Mutational analysis of an antibody Fv designed against a bacterial dehydratase

The target is a dehydratase from Pseudomonadaceae. The site spans strands carrying Glu101, Arg103, Glu117, Arg119 and Glu130, together with loop residues Lys89 and Gln123 to Ser127.

Target sequence: MSAMPRTFDDLQVDDCLSLSRSISAADVALFAELCGDDNPLHMDDAFAAGTAFGRRVVHGMFSAALISAVHTRLTGPGFVYVGQNLSFKGPVHIGDTLSVEVRVAEKKAAKQVLVCESRVVNQNGVSVVEGRSALKALGAVSLDA

Starting design: VH: EVQLVESGGGLVQPGGSLRLSCAASGFSINDYSMHWVRQAPGKGLEWVGLIRPFSGNTIYDPKFQDRATISADNSKNTAYLQMNSLRAEDTAVYYCARGVLSRFDYWGQGTLVTVSS VL: DIQMTQSPSSLSASVGDRVTITCRASRDISNDLNWYQQKPGKAPKVLIYYTDRLQEGVPSRFSGSGSGTDYTLTISSLQPEDFATYYCLQSFEGPFTFGQGTKVEIK

Co-folded model of the target and the binder:
Amino acid sequence: MSAMPRTFDDLQVDDCLSLSRSISAADVALFAELCGDDNPLHMDDAFAAGTAFGRRVVHGMFSAALISAVHTRLTGPGFVYVGQNLSFKGPVHIGDTLSVEVRVAEKKAAKQVLVCESRVVNQNGVSVVEGRSALKALGAVSLDA
Amino acid sequence: EVQLVESGGGLVQPGGSLRLSCAASGFSINDYSMHWVRQAPGKGLEWVGLIRPFSGNTIYDPKFQDRATISADNSKNTAYLQMNSLRAEDTAVYYCARGVLSRFDYWGQGTLVTVSS
Amino acid sequence: DIQMTQSPSSLSASVGDRVTITCRASRDISNDLNWYQQKPGKAPKVLIYYTDRLQEGVPSRFSGSGSGTDYTLTISSLQPEDFATYYCLQSFEGPFTFGQGTKVEIK
């Protein structure tokens, strides 16, 4: 089911959503194909074996993309990203289960912007991404816009 | 309003078991991590473990791994802690807490477990 | 496991004093450091999360700072209601670990 539409006034500070997803080799292959990032660090275990990681790691931006999906579930379709900061705090490997949490931290009424905090953790409780994002309410649909 | 209510404490004998419940209201536990934290009389806080009910993922402090089980029942909006092979040092107030973005923002009032012969 | 060393174990201060409590982690915890306040007979409550973010409803006299392994809670002007025990918690990786606590006594 699609997320229910919500307005800026419907969302409150501390509104929160958490979702989990397991990461497969097929997911990584599709992400690399879609975005063009075929860095052998992500695609080739032999290459990654020569790095501090020891085996290939999932794209940090894939983990970050999961945050965007959770934002959509939290706010519904009436918001758009206008900014985001991310810190990549640790590796993600194929087979990991990521839990993605997003919380409304602040509402900026004059600009109709939500500031949200986000965190991605793996199945061992290890923080892999910390994030902070800004989403702008789109308001009523207008053909003139 | 968010509330967490622990129950199931009381007096148990060494070698016995406990099963604690944490009934949540005002939110769905499926959207959060649920944690158990204990505090022995006059001592500091000690993290026991967590469950993420959405995935069923659990993590324990290694000192409890072989005798603790944390579970959740989404239909009852309740998390559980089962501990077996109890010892005197397991005497503590047991809290449940809601985890969000690396912190425990709501706590229950705790339930006392006394392990004594 | 990440060990948290909290200091001091106790302190006495007067109303209006600036109070500083420190935590040191045995490894870099990448700012995943929380501060909790606990009054006798009560559950803890979070004051500060992610090093320096103030929990909603917490007075602005509480602040946090630090990075890497070294973190600090500051109370800029101690009030009578700040009598409590304070704990840091690392939530960077499981098992999550608390510091030993700092008991703050008002003179």
């Amino acid at each position: 089911m699609s997320a229910m539409p919500r307005t800026f006034d419907d969302l409150q500070v501390d509104d929160c959503l958490s979702l989990s997803r397991s990461i497969s080799a097929a997911d990584v292959a599709l992400f690399a194909e879609l975005c063009g990032d075929d860095n052998p660090l992500h695609m080739d275990d032999a290459f990654a074996a020569g790095t501090a990681f020891g085996r290939r790691v999932v794209h940090g931006m894939f983990s970050a993309a999961l945050i965007s999906a959770v934002h959509t579930r939290l706010t519904g379709p009436g918001f758009v990203y206008v900014g985001q900061n991310l810190s990549f705090k640790g590796p993600v490997h194929i087979g990991d289960t990521l839990s993605v949490e997003v919380r409304v931290a602040e509402k900026k009424a004059a600009k109709q912007v939500l500031v949200c905090e986000s965190r991605v953790v793996n199945q061992n409780g290890v923080s892999v991404v910390e994030g902070r994002s800004a989403l702008k309410a789109l308001g009523a649909v207008s053909l003139d816009a | 309003e968010v509330q967490l209510v622990e129950s199931g404490g009381g007096l148990v004998q060494p070698g016995g078991s406990l099963r604690l419940s944490c009934a949540a209201s005002g939110f769905s536990i499926n959207d959060y991590s649920m944690h158990w934290v204990r505090q022995a009389p006059g001592k500091g806080l000690e993290w026991v473990g967590l469950i993420r009910p959405f995935s069923g993922n659990t993590i324990y402090d290694p000192k409890f791994q072989d005798r603790a089980t944390i579970s959740a029942d989404n239909s009852k909006n309740t998390a559980y802690l089962q501990m077996n092979s109890l010892r005197a040092e397991d005497t503590a107030v047991y809290y449940c807490a809601r985890g969000v973005l690396s912190r425990f923002d709501y706590w229950g009032q705790g339930t006392l477990v006394t392990v004594s012969s | 496991d990440i060990q948290m060393t909290q200091s001091p174990s106790s302190l006495s201060a007067s109303v209006g004093d600036r109070v500083t409590i420190t935590c040191r982690a045995s490894r870099d915890i990448s700012n995943d450091l929380n501060w909790y306040q606990q009054k006798p007979g009560k559950a803890p409550k979070v004051l500060i999360y992610y090093t320096d973010r103030l929990q909603e409803g917490v007075p602005s006299r509480f602040s946090g700072s630090g990075s890497g392994t070294d973190y600090t809670l500051t109370i800029s002007s101690l009030q009578p209601e700040d009598f409590a025990t304070y704990y840091c918690l690392q939530s960077f990786e499981g098992p999550f670990t608390f510091g030993q606590g700092t008991k703050v006594e008002i003179k």

All structures and effects described here are predictions; none comes from measurement. Binder residues are marked HC (heavy chain) or LC (light chain), and numbering is sequential along each chain. Each mutant is made from, and compared with, the template, the best design so far.

The first mutant combines HC R52G and LC G94K. HC Arg52 rests against target Ser99 and forms a salt bridge with Glu101, while LC Gly94 grazes target Asn124 and Gly125. The pair is thought to leave the binder far less able to bind. No reliable pose emerges, so neither mutation can be singled out.

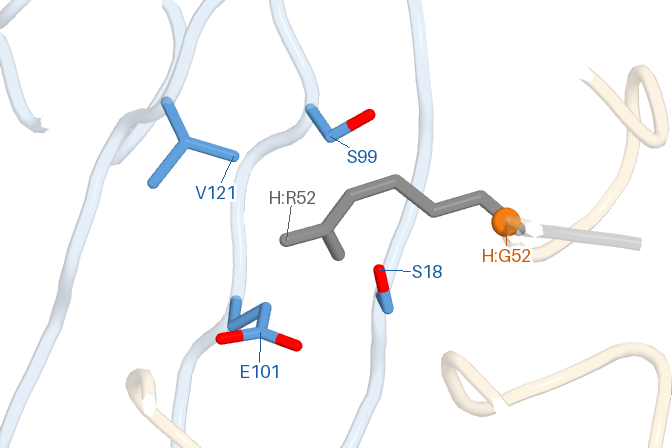
HC R52G, laid onto the template pose, with the old residue gray, the new one orange and target Ser99 and Glu101 blue. Only one of the repeated predictions is pictured each time, with dashes for its possible hydrogen bonds; only those that persist from model to model count as bonds in the text.

HC R52K alters the same arginine, and LC Y50N replaces a ring lying against target Glu130. In the model, the binder ends up binding far worse. Its placement is uncertain; lysine keeps the charge, so arginine's shape, the lost ring or both may matter.

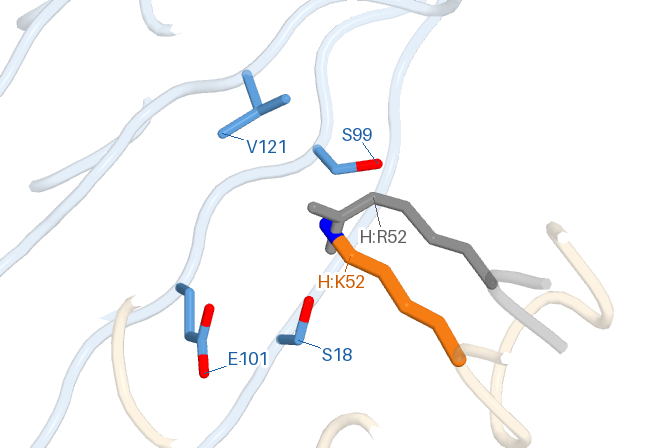
HC R52K beside target Ser99 and Glu101.

HC R52Y comes with LC F92Y, where the phenylalanine contacts target Lys89 and Ser127. Relative to the template, this mutant is predicted to bind worse. HC Tyr52 hydrogen-bonds to target Glu101 and LC Tyr92 to the target Lys89 backbone, while nearby HC contacts rearrange. Trading a salt bridge for a neutral bond may contribute.

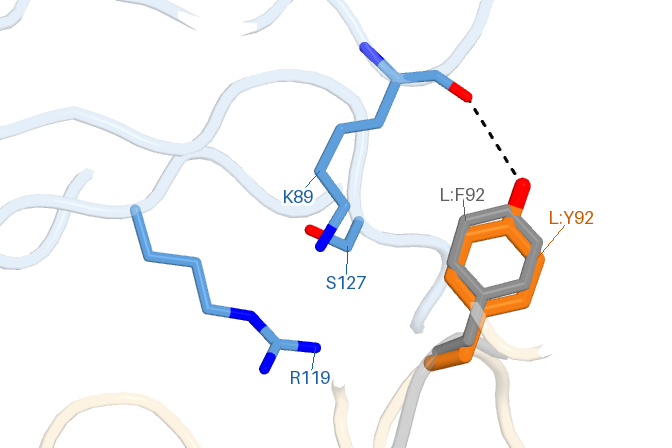
LC F92Y beside target Lys89 and Ser127.

HC D31N neutralizes an aspartate that skims target Leu17 and Ser18. Predicted recognition of the target is improved, and this mutant becomes the template. HC Asn31 settles against target Leu17, and LC Gly94 gains a backbone hydrogen bond to target Asn124. An amide is plausibly easier than a carboxylate to shield from water beside leucine.

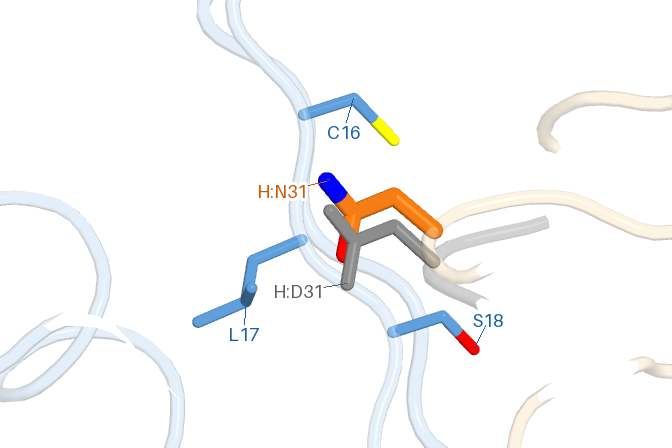
HC D31N beside target Cys16, Leu17 and Ser18.

Next come HC L101F and LC S30F. HC Leu101 nestles among target Glu101, Glu117 and their neighbors, and the LC Ser30 backbone bonds to target Lys89. The mutations are expected to leave the binder much less able to bind. No dependable complex results, possibly because a ring overfills the leucine's space.

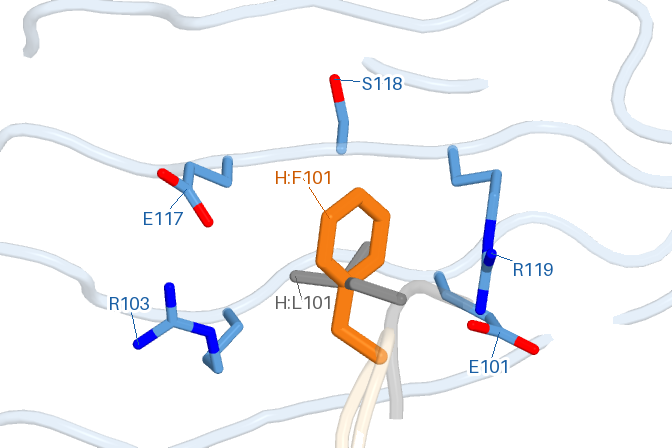
HC L101F among target Glu101, Arg103, Glu117 and Arg119.

LC D32E lengthens an aspartate paired with target Lys89, and LC R53Q replaces an arginine paired with target Glu117 and Glu130. The binder ends up with far worse computed binding. The pose is unresolved, but glutamine cannot form the arginine's salt bridges, a likely cost.

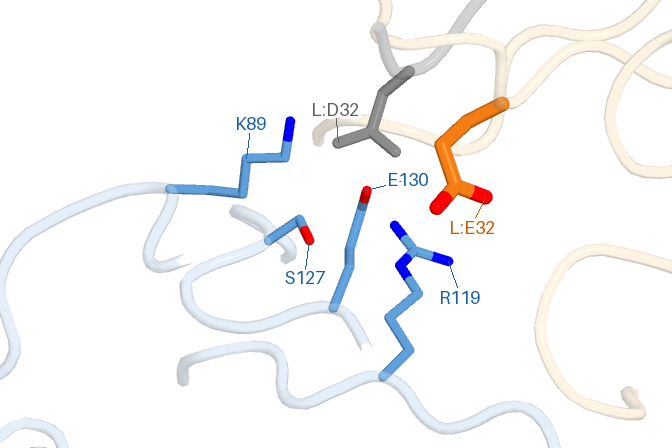
LC D32E beside target Lys89, Ser127 and Glu130.

HC N30K changes a residue at the fringe of target Ser18, while LC F92I removes the ring against target Lys89 and Ser127. Relative to the template, the pair is predicted to bind far worse. No trustworthy pose is available to separate the added charge from the lost ring.

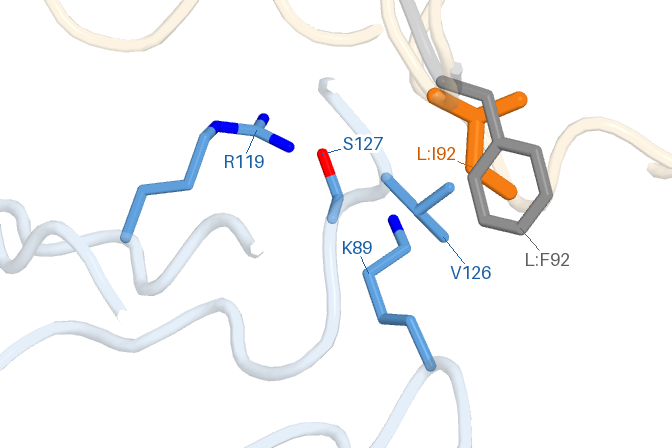
LC F92I beside target Lys89, Val126 and Ser127.

HC R52G again removes the partner of target Glu101, now with LC Y50F, which trims the hydroxyl from the ring against target Glu130. Modelled recognition is far poorer than in the template. The binder cannot be placed reliably; the more drastic glycine substitution is the likelier cause.

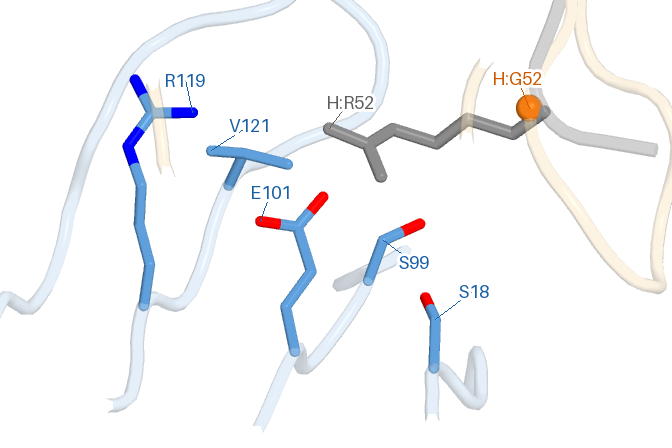
HC R52G, laid onto the template pose, near target Ser99, Glu101 and Arg119.

HC R52F alone exchanges that salt-bridging arginine for a nonpolar ring. It is predicted to leave the binder far less able to bind. HC Phe52 contacts target Ser99 and Val121, but the salt bridge disappears, as does the backbone bond from HC Leu101 to target Glu101. Nonpolar contact apparently cannot repay the loss of the glutamate's partners.

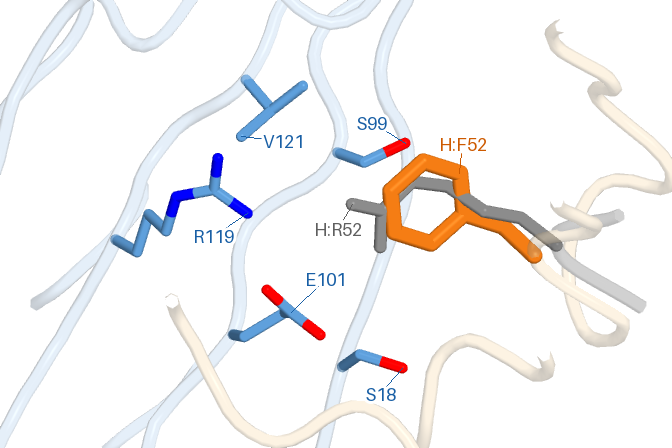
HC R52F beside target Ser99, Glu101 and Val121.

LC G94Q adds a side chain to the glycine whose backbone bonds to target Asn124. In the calculation, the binder ends up binding much worse. No clear pose is found, and the approach to this loop may require glycine's small size or flexibility.

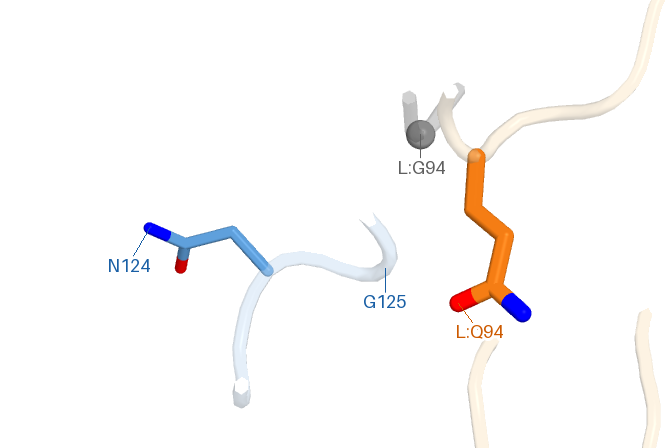
LC G94Q beside target Asn124 and Gly125.

LC G94F alters the same glycine, alongside HC F54M, which replaces a ring covering target Leu19 and Ser20. Relative to the template, this mutant is expected to bind far worse. Its geometry is uncertain; losing the glycine could suffice, leaving methionine's effect unknown.

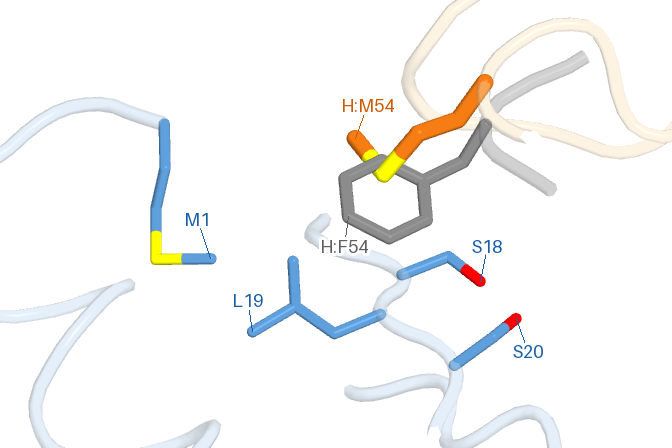
HC F54M, laid onto the template pose, near target Leu19 and Ser20.

LC D32S removes the carboxylate that pairs with target Lys89 and hydrogen-bonds to Ser127. Predicted recognition is far poorer than in the template. Although no reliable structure results, this single mutation suggests that those bonds outweigh any repulsion from nearby target Glu130.

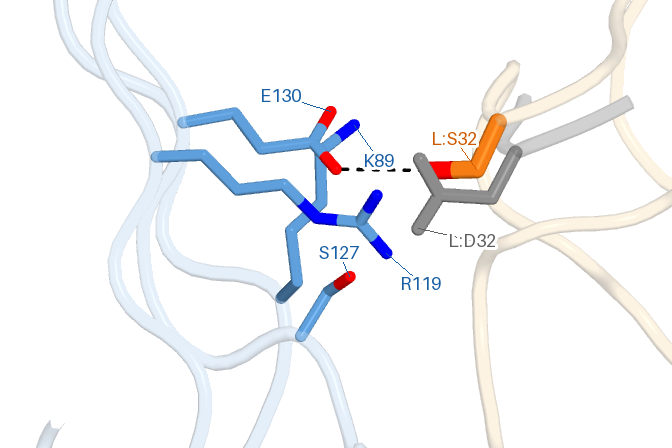
LC D32S beside target Lys89, Ser127 and Glu130.

HC R103Y replaces an arginine close to the target's own Arg103, and LC F96Y adds a hydroxyl to a ring just brushing target Gly125. Together they are predicted to leave the binder better able to bind, and both enter the template. HC Tyr103 hydrogen-bonds to target Arg103, while LC Tyr96 bonds to target Arg119 and the Gly125 backbone. Relieved repulsion and new polar contacts may both help, though their shares are unknown.

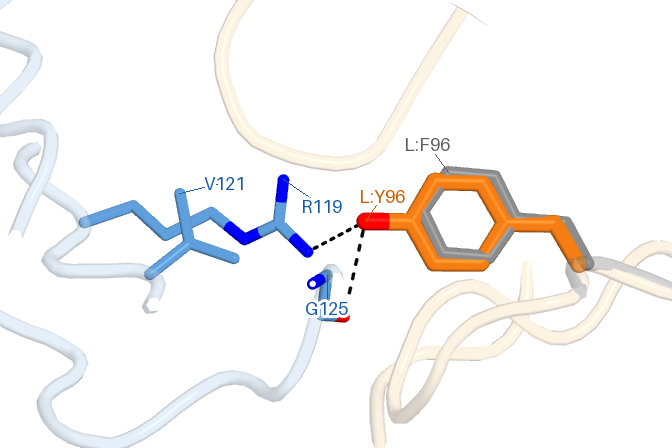
LC F96Y beside target Arg119, Val121 and Gly125.

HC S102Y enlarges a serine touching target Arg119, and LC G94L replaces the glycine, now backbone-bonded to both target Asn124 and Gly125. The binder ends up with far worse modelled binding. No convincing pose remains, and crowding at either position is plausible.

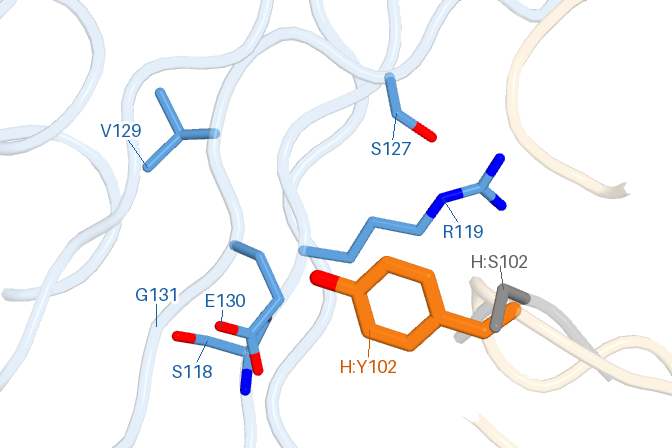
HC S102Y, laid onto the template pose, near target Ser118, Arg119 and Glu130.

HC R52I replaces the partner of target Glu101, while LC Y96F removes the hydroxyl bonded to target Arg119 and Gly125. Relative to the template, the mutant is computed to bind far worse. Its contacts cannot be assigned, but both mutations remove polar groups that probably help hold the interface together.

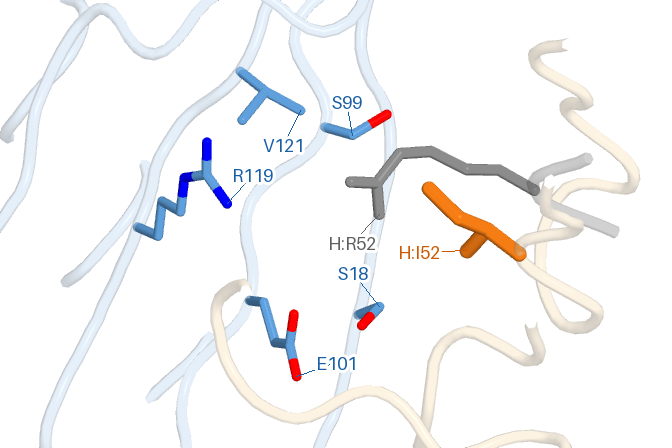
HC R52I beside target Ser99, Glu101 and Arg119.

HC R52F is tested alone on the updated template, where the arginine still meets target Ser99 and Glu101. Predicted recognition is poorer than in the template. The ring again touches target Ser99 and Val121 with nothing replacing the salt bridge. The penalty is milder than before, perhaps because the added tyrosines support the interface.

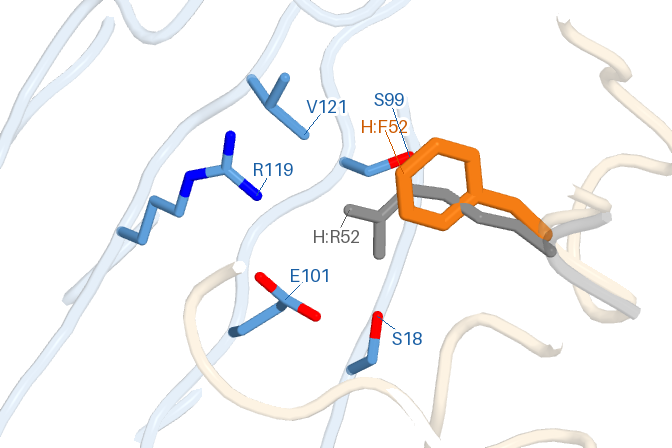
HC R52F near target Ser99, Glu101, Arg119 and Val121.

The best design carries HC D31N, HC R103Y and LC F96Y. It is predicted to bind far better than the starting design, with moderate confidence in the modelled interface.

Final design: VH: EVQLVESGGGLVQPGGSLRLSCAASGFSINNYSMHWVRQAPGKGLEWVGLIRPFSGNTIYDPKFQDRATISADNSKNTAYLQMNSLRAEDTAVYYCARGVLSYFDYWGQGTLVTVSS VL: DIQMTQSPSSLSASVGDRVTITCRASRDISNDLNWYQQKPGKAPKVLIYYTDRLQEGVPSRFSGSGSGTDYTLTISSLQPEDFATYYCLQSFEGPYTFGQGTKVEIK

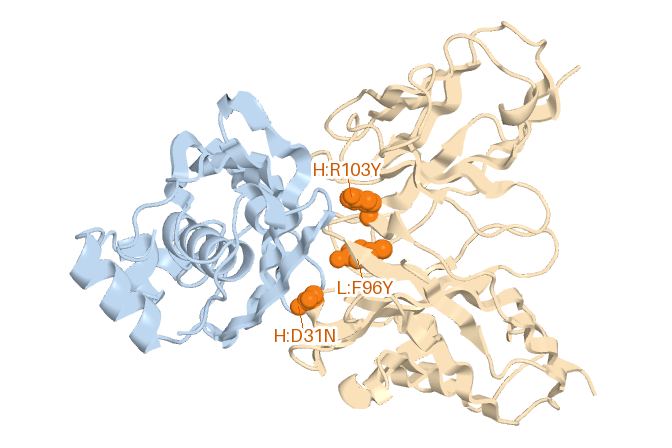
The final complex, with the target pale blue, the binder pale orange and the mutated side chains as orange spheres.

The predictions favor a binder that complements this site's mixed charges. The clearest cases are arginine at HC 52 for target Glu101 and aspartate at LC 32 for target Lys89. They also favor glycine at LC 94 against the target's Asn124 loop, neutral asparagine at HC 31 beside target Leu17 and, as a pair, hydrogen-bonding tyrosines at HC 103 and LC 96 facing the target's arginines. The salt bridges of LC Arg53 and the nonpolar contacts of HC Leu101 and LC Phe92 appear worth keeping, although these positions change only in double mutants. The changes to avoid are trading salt bridges for nonpolar contact, adding a side chain at LC 94 and, probably, placing positive charge next to target Arg103.